The surface that this nanobody covered on its target, a bacterial DUF4926 domain-containing protein, was made up of β-strands and their neighbouring loops. It mixed aliphatic side chains with glutamates, a histidine and a tyrosine. All structures and binding effects described here were computed, and none was measured.

Target sequence: MIQELDLVALLADRPALQLRRGDVGTVVHVYGSGDLYEVEFINAKGETVGIETLNANEVLAVDLGRVMLHYNDVATAGDYTAHAA

Starting nanobody sequence: EVQLQASGGGLVQAGGSLRLSCAASGSILRIFVMAWYRQSPGKERELVAKSGRVFNEYADSVKGRFTISNDAAKNTVDLQMNSLKPEDTAVYYCNAIARISVGGGSVLTEVWGQGTQVTVSS

This is the structural model for those sequences.
């Protein structure tokens, strides 16, 4: 059961907010019995980059003991890295 | 360093009204949600009303009688309780999920108030 203050990962890109599949946010509001959430996404500086209203099927519960952080902008480091992806 | 202070409780006759207020103070950057819970002796704490960005929610037992409202400028949430019944007797607690400022950064946390007693006599 996903609860407030739990971490969740996006299951799909959100390009309008520059958020990608796998980006991790924190649940700040659980509506009802877990059908709808509000999720805060922060950058490494601790700044809020977005607050999204997400359905339960748009997120995956995150286990901090089993997941590493992923830096989303690696693919823009140059043409060479684009071939390696 | 963040506190929720609940007030407005008291003794009221059945059918009466009370308005509870909860004020958040301290190093608050943003409040995401504020809610009211209650606990009667011998029972578990239960949600009464929850203020939300998309919609507010109420326990079935209070729908139509209680109204939650917030004032973001004052960091307060109120609970207007009308048509009170003896079974509404409880300690009422306010609760918030907030991002607070700490030592050069911030944390996201849950905060609870100390509670205010509401007693509804028959």
């Amino acid at each position: 059961m996903i609860q407030e203050l739990d971490l969740v990962a996006l299951l799909a890109d959100r390009p309008a907010l520059q958020l990608r599949r796998g980006d991790v946010g924190t649940v700040v509001h659980v509506y009802g019995s877990g059908d709808l959430y509000e999720v805060e996404f922060i950058n490494a500086k601790g700044e809020t980059v977005g607050i999204e209203t997400l359905n339960a099927n748009e997120v995956l519960a995150v286990d901090l003991g089993r997941v590493m952080l992923h830096y989303n902008d690696v693919a823009t480091a140059g043409d060479y890295t684009a071939h390696a992806a | 360093e963040v506190q929720l202070q609940a007030s407005g409780g008291g003794l009221v006759q059945a059918g009466g009204s009370l308005r509870l207020s909860c004020a958040a103070s301290g190093s608050i950057l943003r409040i995401f949600v504020m809610a009211w819970y209650r606990q009667s002796p011998g029972k578990e704490r239960e949600l009464v009303a929850k203020s939300g960005r998309v919609f507010n929610e109420y326990a079935d037992s209070v729908k139509g009688r209680f109204t939650i409202s917030n004032d973001a400028a004052k960091n307060t949430v109120d609970l207007q309780m009308n048509s009170l019944k003896p079974e509404d007797t409880a300690v009422y607690y306010c609760n918030a999920i907030a991002r607070i400022s700490v030592g050069g950064g911030s944390v996201l946390t849950e905060v609870w108030g100390q509670g205010t007693q509401v007693t509804v006599s028959s």

Residues are numbered sequentially along each chain, without an antibody numbering scheme. In the starting model, the binder's CDR1 lay against target Val28, His29, Glu40 and Ile51. CDR2 reached target Glu4, Glu38 and the stretch from His29 to Gly32, while CDR3 met Glu4, Leu5, Thr26, Val28 and Glu40. Each trial introduced one mutation into the current lead, the best design up to that point.

## Trial 1: Position 97

The p.Ile97His variant, altered in CDR3, was predicted to bind more weakly than the current lead, which was still the starting design. Isoleucine had rested against target Glu4, Leu5 and Val28. Histidine exchanged this packing for a hydrogen bond to Glu4, and the binder's CDR2 picked up contacts with target Leu36 and Thr53. These gains apparently did not repay the loss of nonpolar contact, and Ile97 stayed.

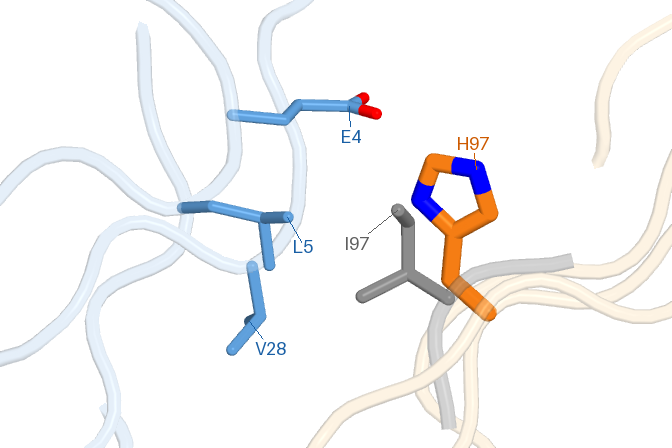
The p.Ile97His mutation beside target Glu4, Leu5 and Val28, with the old side chain in gray, the new one in orange and target residues in blue. Each close-up shows one of several predicted models, with close polar atoms joined by dashes; a bond that most other predictions lack is treated as absent in the text.

## Trial 2: Position 108

When p.Leu108Ala was introduced into CDR3, predicted binding improved. Leucine had lain against target Leu5, Thr26 and Val28, whereas alanine only grazed Leu5, Thr26 and Glu40. Elsewhere, binder Arg30 reached target Thr48, and binder Phe55 and Glu57 engaged His29. In exchange, binder Val33 left His29, and hydrogen bonds from binder Lys50 to the target's Val30 backbone and from the binder's Arg53 backbone to target Tyr31 disappeared. The smaller side chain may have let the loops settle more favorably. This variant became the current lead.

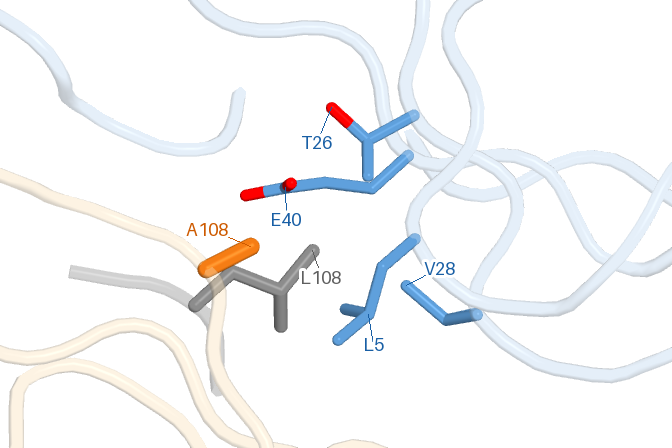
The p.Leu108Ala mutation with target Leu5, Thr26, Val28 and Glu40.

## Trial 3: Position 109

The modelled binding of the p.Thr109Trp variant paralleled that of the current lead. At this CDR3 position, threonine and tryptophan both merely brushed target Leu5, so the large indole ring found little to bury itself against. The contacts exchanged elsewhere in trial 2 reverted, which suggested that they alone did not account for that trial's gain. The mutation was not kept.

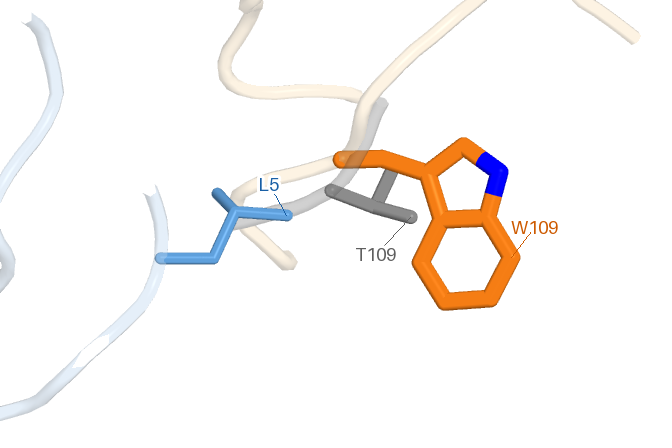
The p.Thr109Trp mutation near target Leu5.

## Trial 4: Position 55

The p.Phe55Leu variant was expected to bind on a par with the current lead. In CDR2, phenylalanine had touched target His29 and Tyr31, and leucine kept only Tyr31. Binder Val33 returned to His29, while binder Ser106 lost a hydrogen bond to the backbone of target Gly46. An aliphatic group seemed able to stand in for the ring, but it offered no advantage and Phe55 remained.

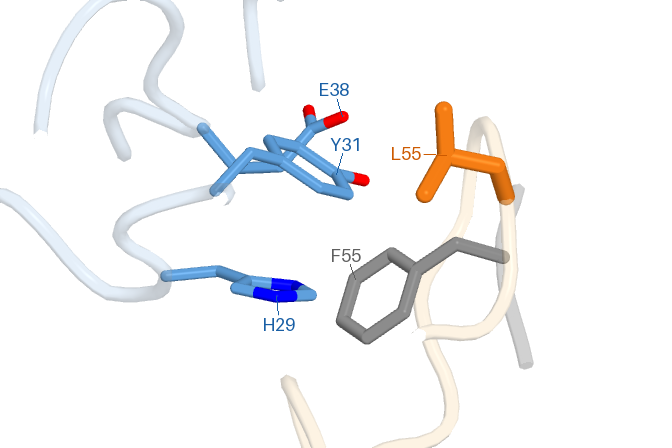
The p.Phe55Leu mutation with target His29, Tyr31 and Glu38.

## Trial 5: Position 99

With p.Arg99Asn in CDR3, predicted binding weakened sharply. Arginine had lain along target Glu40 and Ile42 and formed a salt bridge with Glu40. Asparagine is shorter and uncharged, so it probably could supply neither the reach nor the ion pair. The variant could not be placed reliably on the target and was discarded.

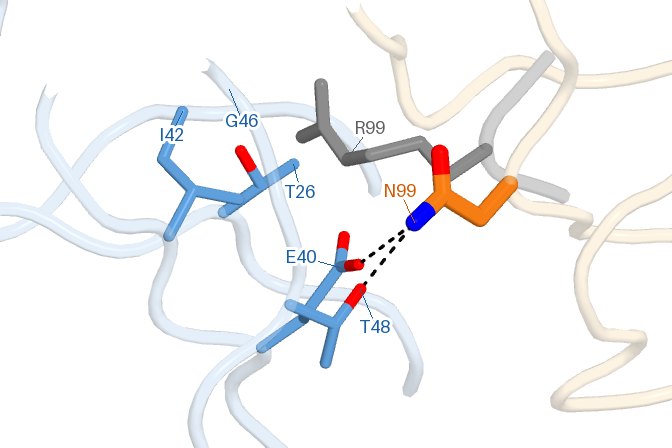
The p.Arg99Asn mutation with target Thr26, Glu40, Ile42, Gly46 and Thr48.

## Trial 6: Position 108

In the prediction, the p.Ala108Thr variant bound far less well than the current lead. Where alanine had made only glancing contacts, threonine pressed against target Thr26 and hydrogen-bonded to Glu40. Binder Arg99 stopped packing against Glu40 and bonded to the backbone of target Gly46, which binder Ser106 released. The branched, polar side chain may thus have disturbed its neighbour's fit. Alanine, which had also outperformed leucine, was retained.

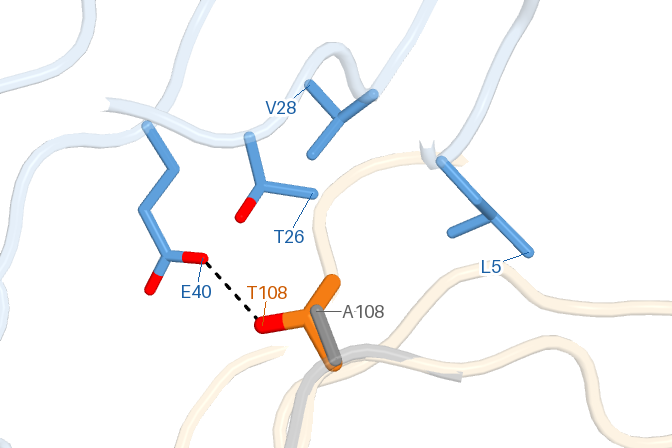
The p.Ala108Thr mutation with target Leu5, Thr26, Val28 and Glu40.

## Trial 7: Position 99

The p.Arg99Ile variant was predicted to show much weaker binding than the current lead. The arginine's salt bridge to target Glu40 and its contact with Ile42 were gone. The nanobody was modelled in a different pose, with isoleucine against target Val24, Met68 and Tyr71. A purely hydrophobic residue seemed unable to hold CDR3 at the acidic site, and the mutation was dropped.

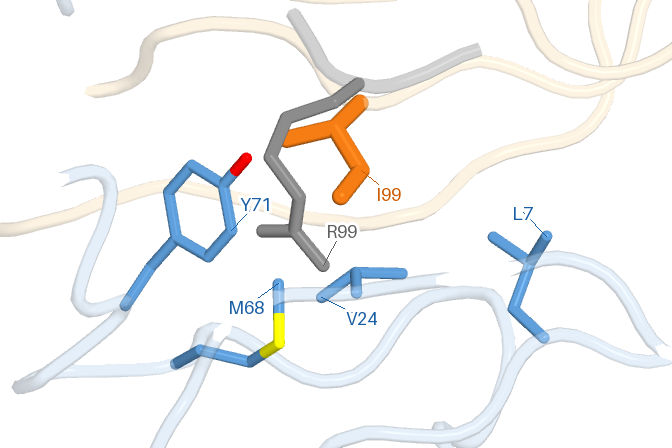
The p.Arg99Ile mutation in superimposed models, with target Leu7, Val24, Met68 and Tyr71.

## Trial 8: Position 53

Introducing p.Arg53Ile into CDR2 left computed binding about the same. Arginine had formed a salt bridge with target Glu38. Isoleucine instead leaned against Glu38, and the binder backbone at positions 53 and 54 hydrogen-bonded to target Tyr31. Binder Phe55 and Glu57 left target His29 as binder Val33 returned to it. The new arrangement may have offset the missing ion pair, and the current lead stood.

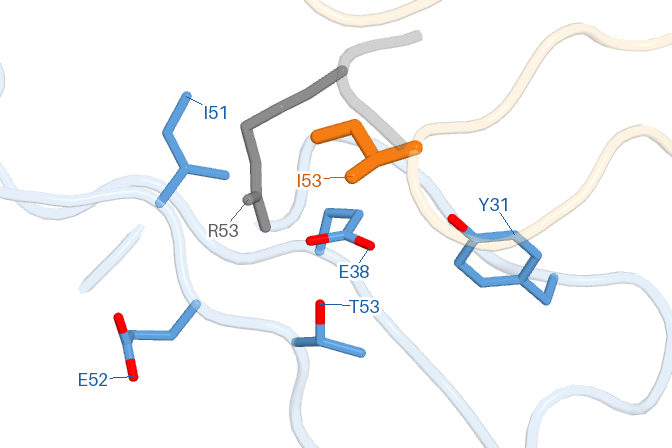
The p.Arg53Ile mutation with target Tyr31, Glu38 and Ile51.

## Trial 9: Position 53

The p.Arg53Met variant matched the current lead in predicted binding. Like isoleucine, methionine replaced the salt bridge with packing against target Glu38 and a backbone hydrogen bond to Tyr31, and the surrounding contacts shifted in the same way. Whether the side chain was branched or flexible appeared to matter little here. The mutation was not carried forward.

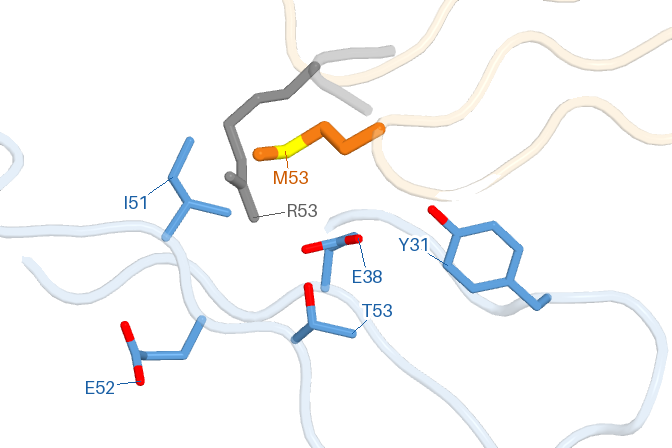
The p.Arg53Met mutation with target Tyr31, Glu38 and Ile51.

## Trial 10: Position 57

The p.Glu57Trp variant was expected to bind more weakly than the current lead. This CDR2 glutamate had hydrogen-bonded to target His29, whereas tryptophan found no lasting partner. Binder Phe55 also left His29, although binder Val33 and Val54 gained contacts with His29 and Tyr31, respectively. Other variants had lost the glutamate's bond without penalty, so the bulk of tryptophan or the loss of charge may have contributed. Glu57 was kept.

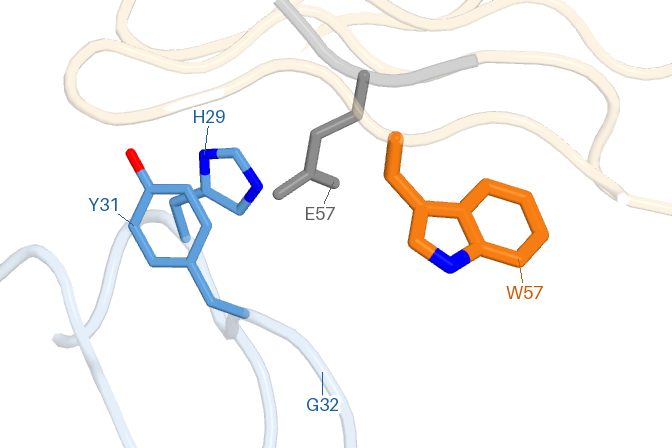
The p.Glu57Trp mutation with target His29, Tyr31 and Gly32.

## Trial 11: Position 32

When p.Phe32Lys was placed in CDR1, predicted binding fell steeply. The phenylalanine ring had spanned target Val28, Glu40 and Ile51, and with lysine no dependable arrangement of the complex emerged. Although lysine could in principle pair with Glu40, a flexible, charged chain was probably a poor cover for the flanking hydrophobic residues. The mutation was rejected.

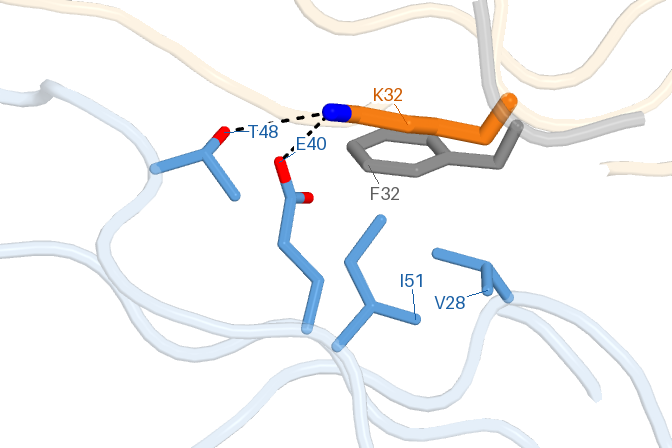
The p.Phe32Lys mutation with target Val28, Glu40, Thr48 and Ile51.

## Trial 12: Position 99

The modelled binding of the p.Arg99Tyr variant fell far short of the current lead's. Tyrosine offered bulk and a hydroxyl group in place of the arginine that had engaged target Glu40 and Ile42, yet the binder's position became uncertain. Together with the asparagine and isoleucine results, this pointed to a need for a long, positively charged side chain. Arg99 remained.

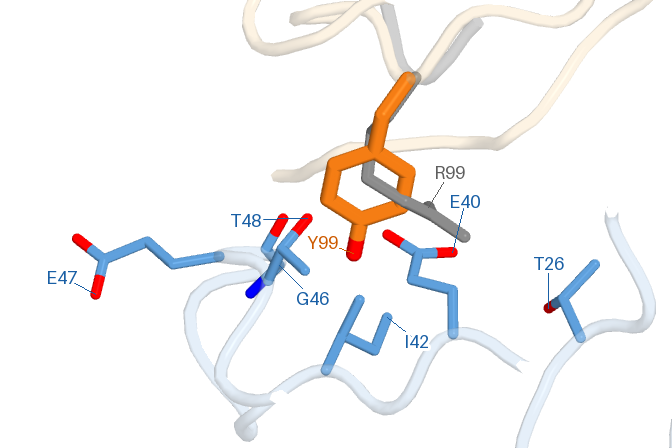
The p.Arg99Tyr mutation in superimposed models, with target Glu40, Ile42, Gly46 and Thr48.

## Trial 13: Position 53

The p.Arg53Gln variant was predicted to bind about as well as the current lead. Glutamine gave up the salt bridge to target Glu38 and kept hold of the target through a backbone hydrogen bond to Tyr31, much as isoleucine and methionine had. Because any of these residues could supply that bond, it may explain the position's tolerance. Unlike the ion pair at position 99, this one seemed dispensable. The current lead was unchanged.

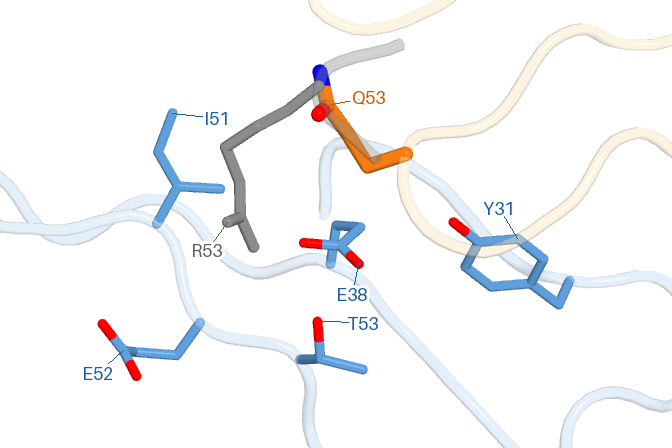
The p.Arg53Gln mutation with target Tyr31, Glu38 and Ile51.

## Trial 14: Position 97

With p.Ile97Arg in the binder, computed binding weakened. In the current lead, isoleucine touched target Glu4 and Val28. Arginine lay against Glu4 and formed a salt bridge with it, but lost Val28. Histidine had made a similar trade in trial 1, so nonpolar contact with Val28 appeared to be worth more than a polar bond to Glu4. Isoleucine was again retained.

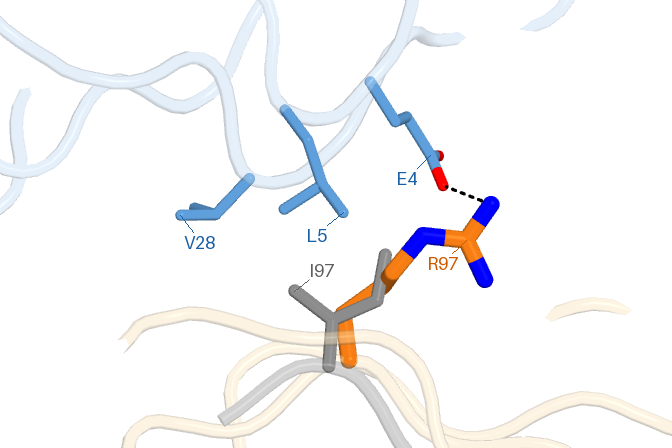
The p.Ile97Arg mutation with target Glu4, Leu5 and Val28.

## Trial 15: Position 54

The p.Val54Lys variant outperformed the current lead in predicted binding. In CDR2, valine had only skimmed target Tyr31 and Glu38, and lysine made similarly faint contact with these and with Thr53. The contacts did not explain the gain. A positive charge near the acidic surface may have helped, although no salt bridge from the lysine appeared. This variant, which also carried p.Leu108Ala, became the current lead.

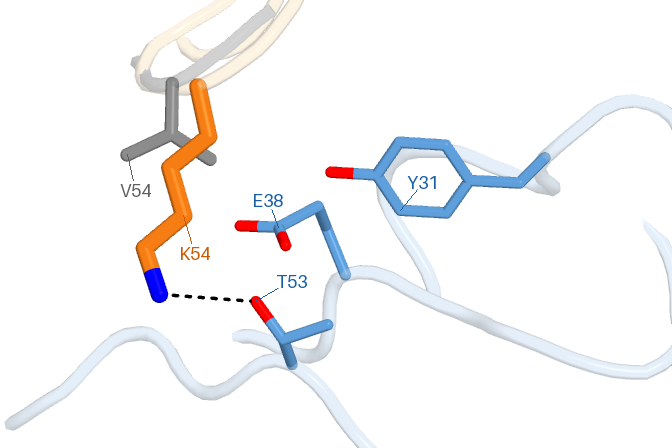
The p.Val54Lys mutation with target Tyr31, Glu38 and Thr53.

## Trial 16: Position 30

The p.Arg30Asn variant was expected to show binding comparable to that of the current lead. In CDR1, arginine had rested on target Thr48 and Ile51, which the shorter asparagine scarcely reached. That packing therefore seemed to contribute little, and the mutation was not adopted.

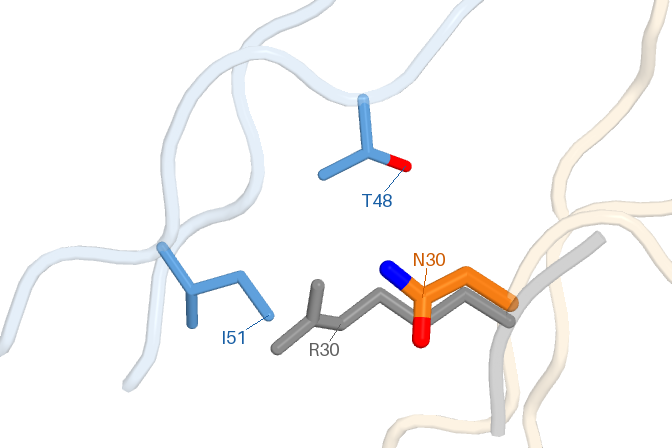
The p.Arg30Asn mutation with target Thr48 and Ile51.

## The resulting design

The best design overall carried p.Val54Lys and p.Leu108Ala. It was predicted to bind far better than the starting nanobody, with moderate confidence in the modelled interface.

Final nanobody sequence: EVQLQASGGGLVQAGGSLRLSCAASGSILRIFVMAWYRQSPGKERELVAKSGRKFNEYADSVKGRFTISNDAAKNTVDLQMNSLKPEDTAVYYCNAIARISVGGGSVATEVWGQGTQVTVSS

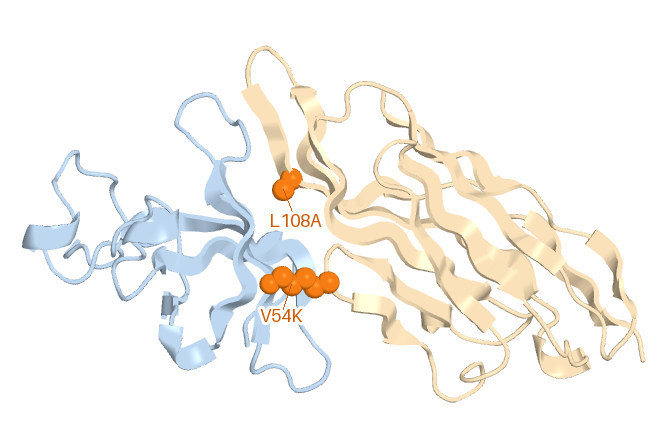
The whole final complex, with the target in pale blue, the binder in pale orange and the side chains that differ from the start as orange spheres.

The predictions favored an interface built around target Val28 and Glu40. It called for a long cationic residue, binder Arg99, against Glu40 and Ile42; a broad hydrophobic ring, binder Phe32, across Val28, Glu40 and Ile51; and an aliphatic residue, binder Ile97, on Val28. Alanine suited binder position 108, lysine was preferred to valine at 54, and glutamate to tryptophan at 57. The final model also held a salt bridge from binder Lys50 to target Glu4 and a hydrogen bond from binder Ser106 to the Gly46 backbone, but neither binder residue was varied.

Binder positions 30, 53, 55 and 109 tolerated the replacements tried. The predictions argued against removing the charge at 99, introducing one at 32, enlarging the side chain at 108, or giving up nonpolar contact at 97 for a polar bond to target Glu4.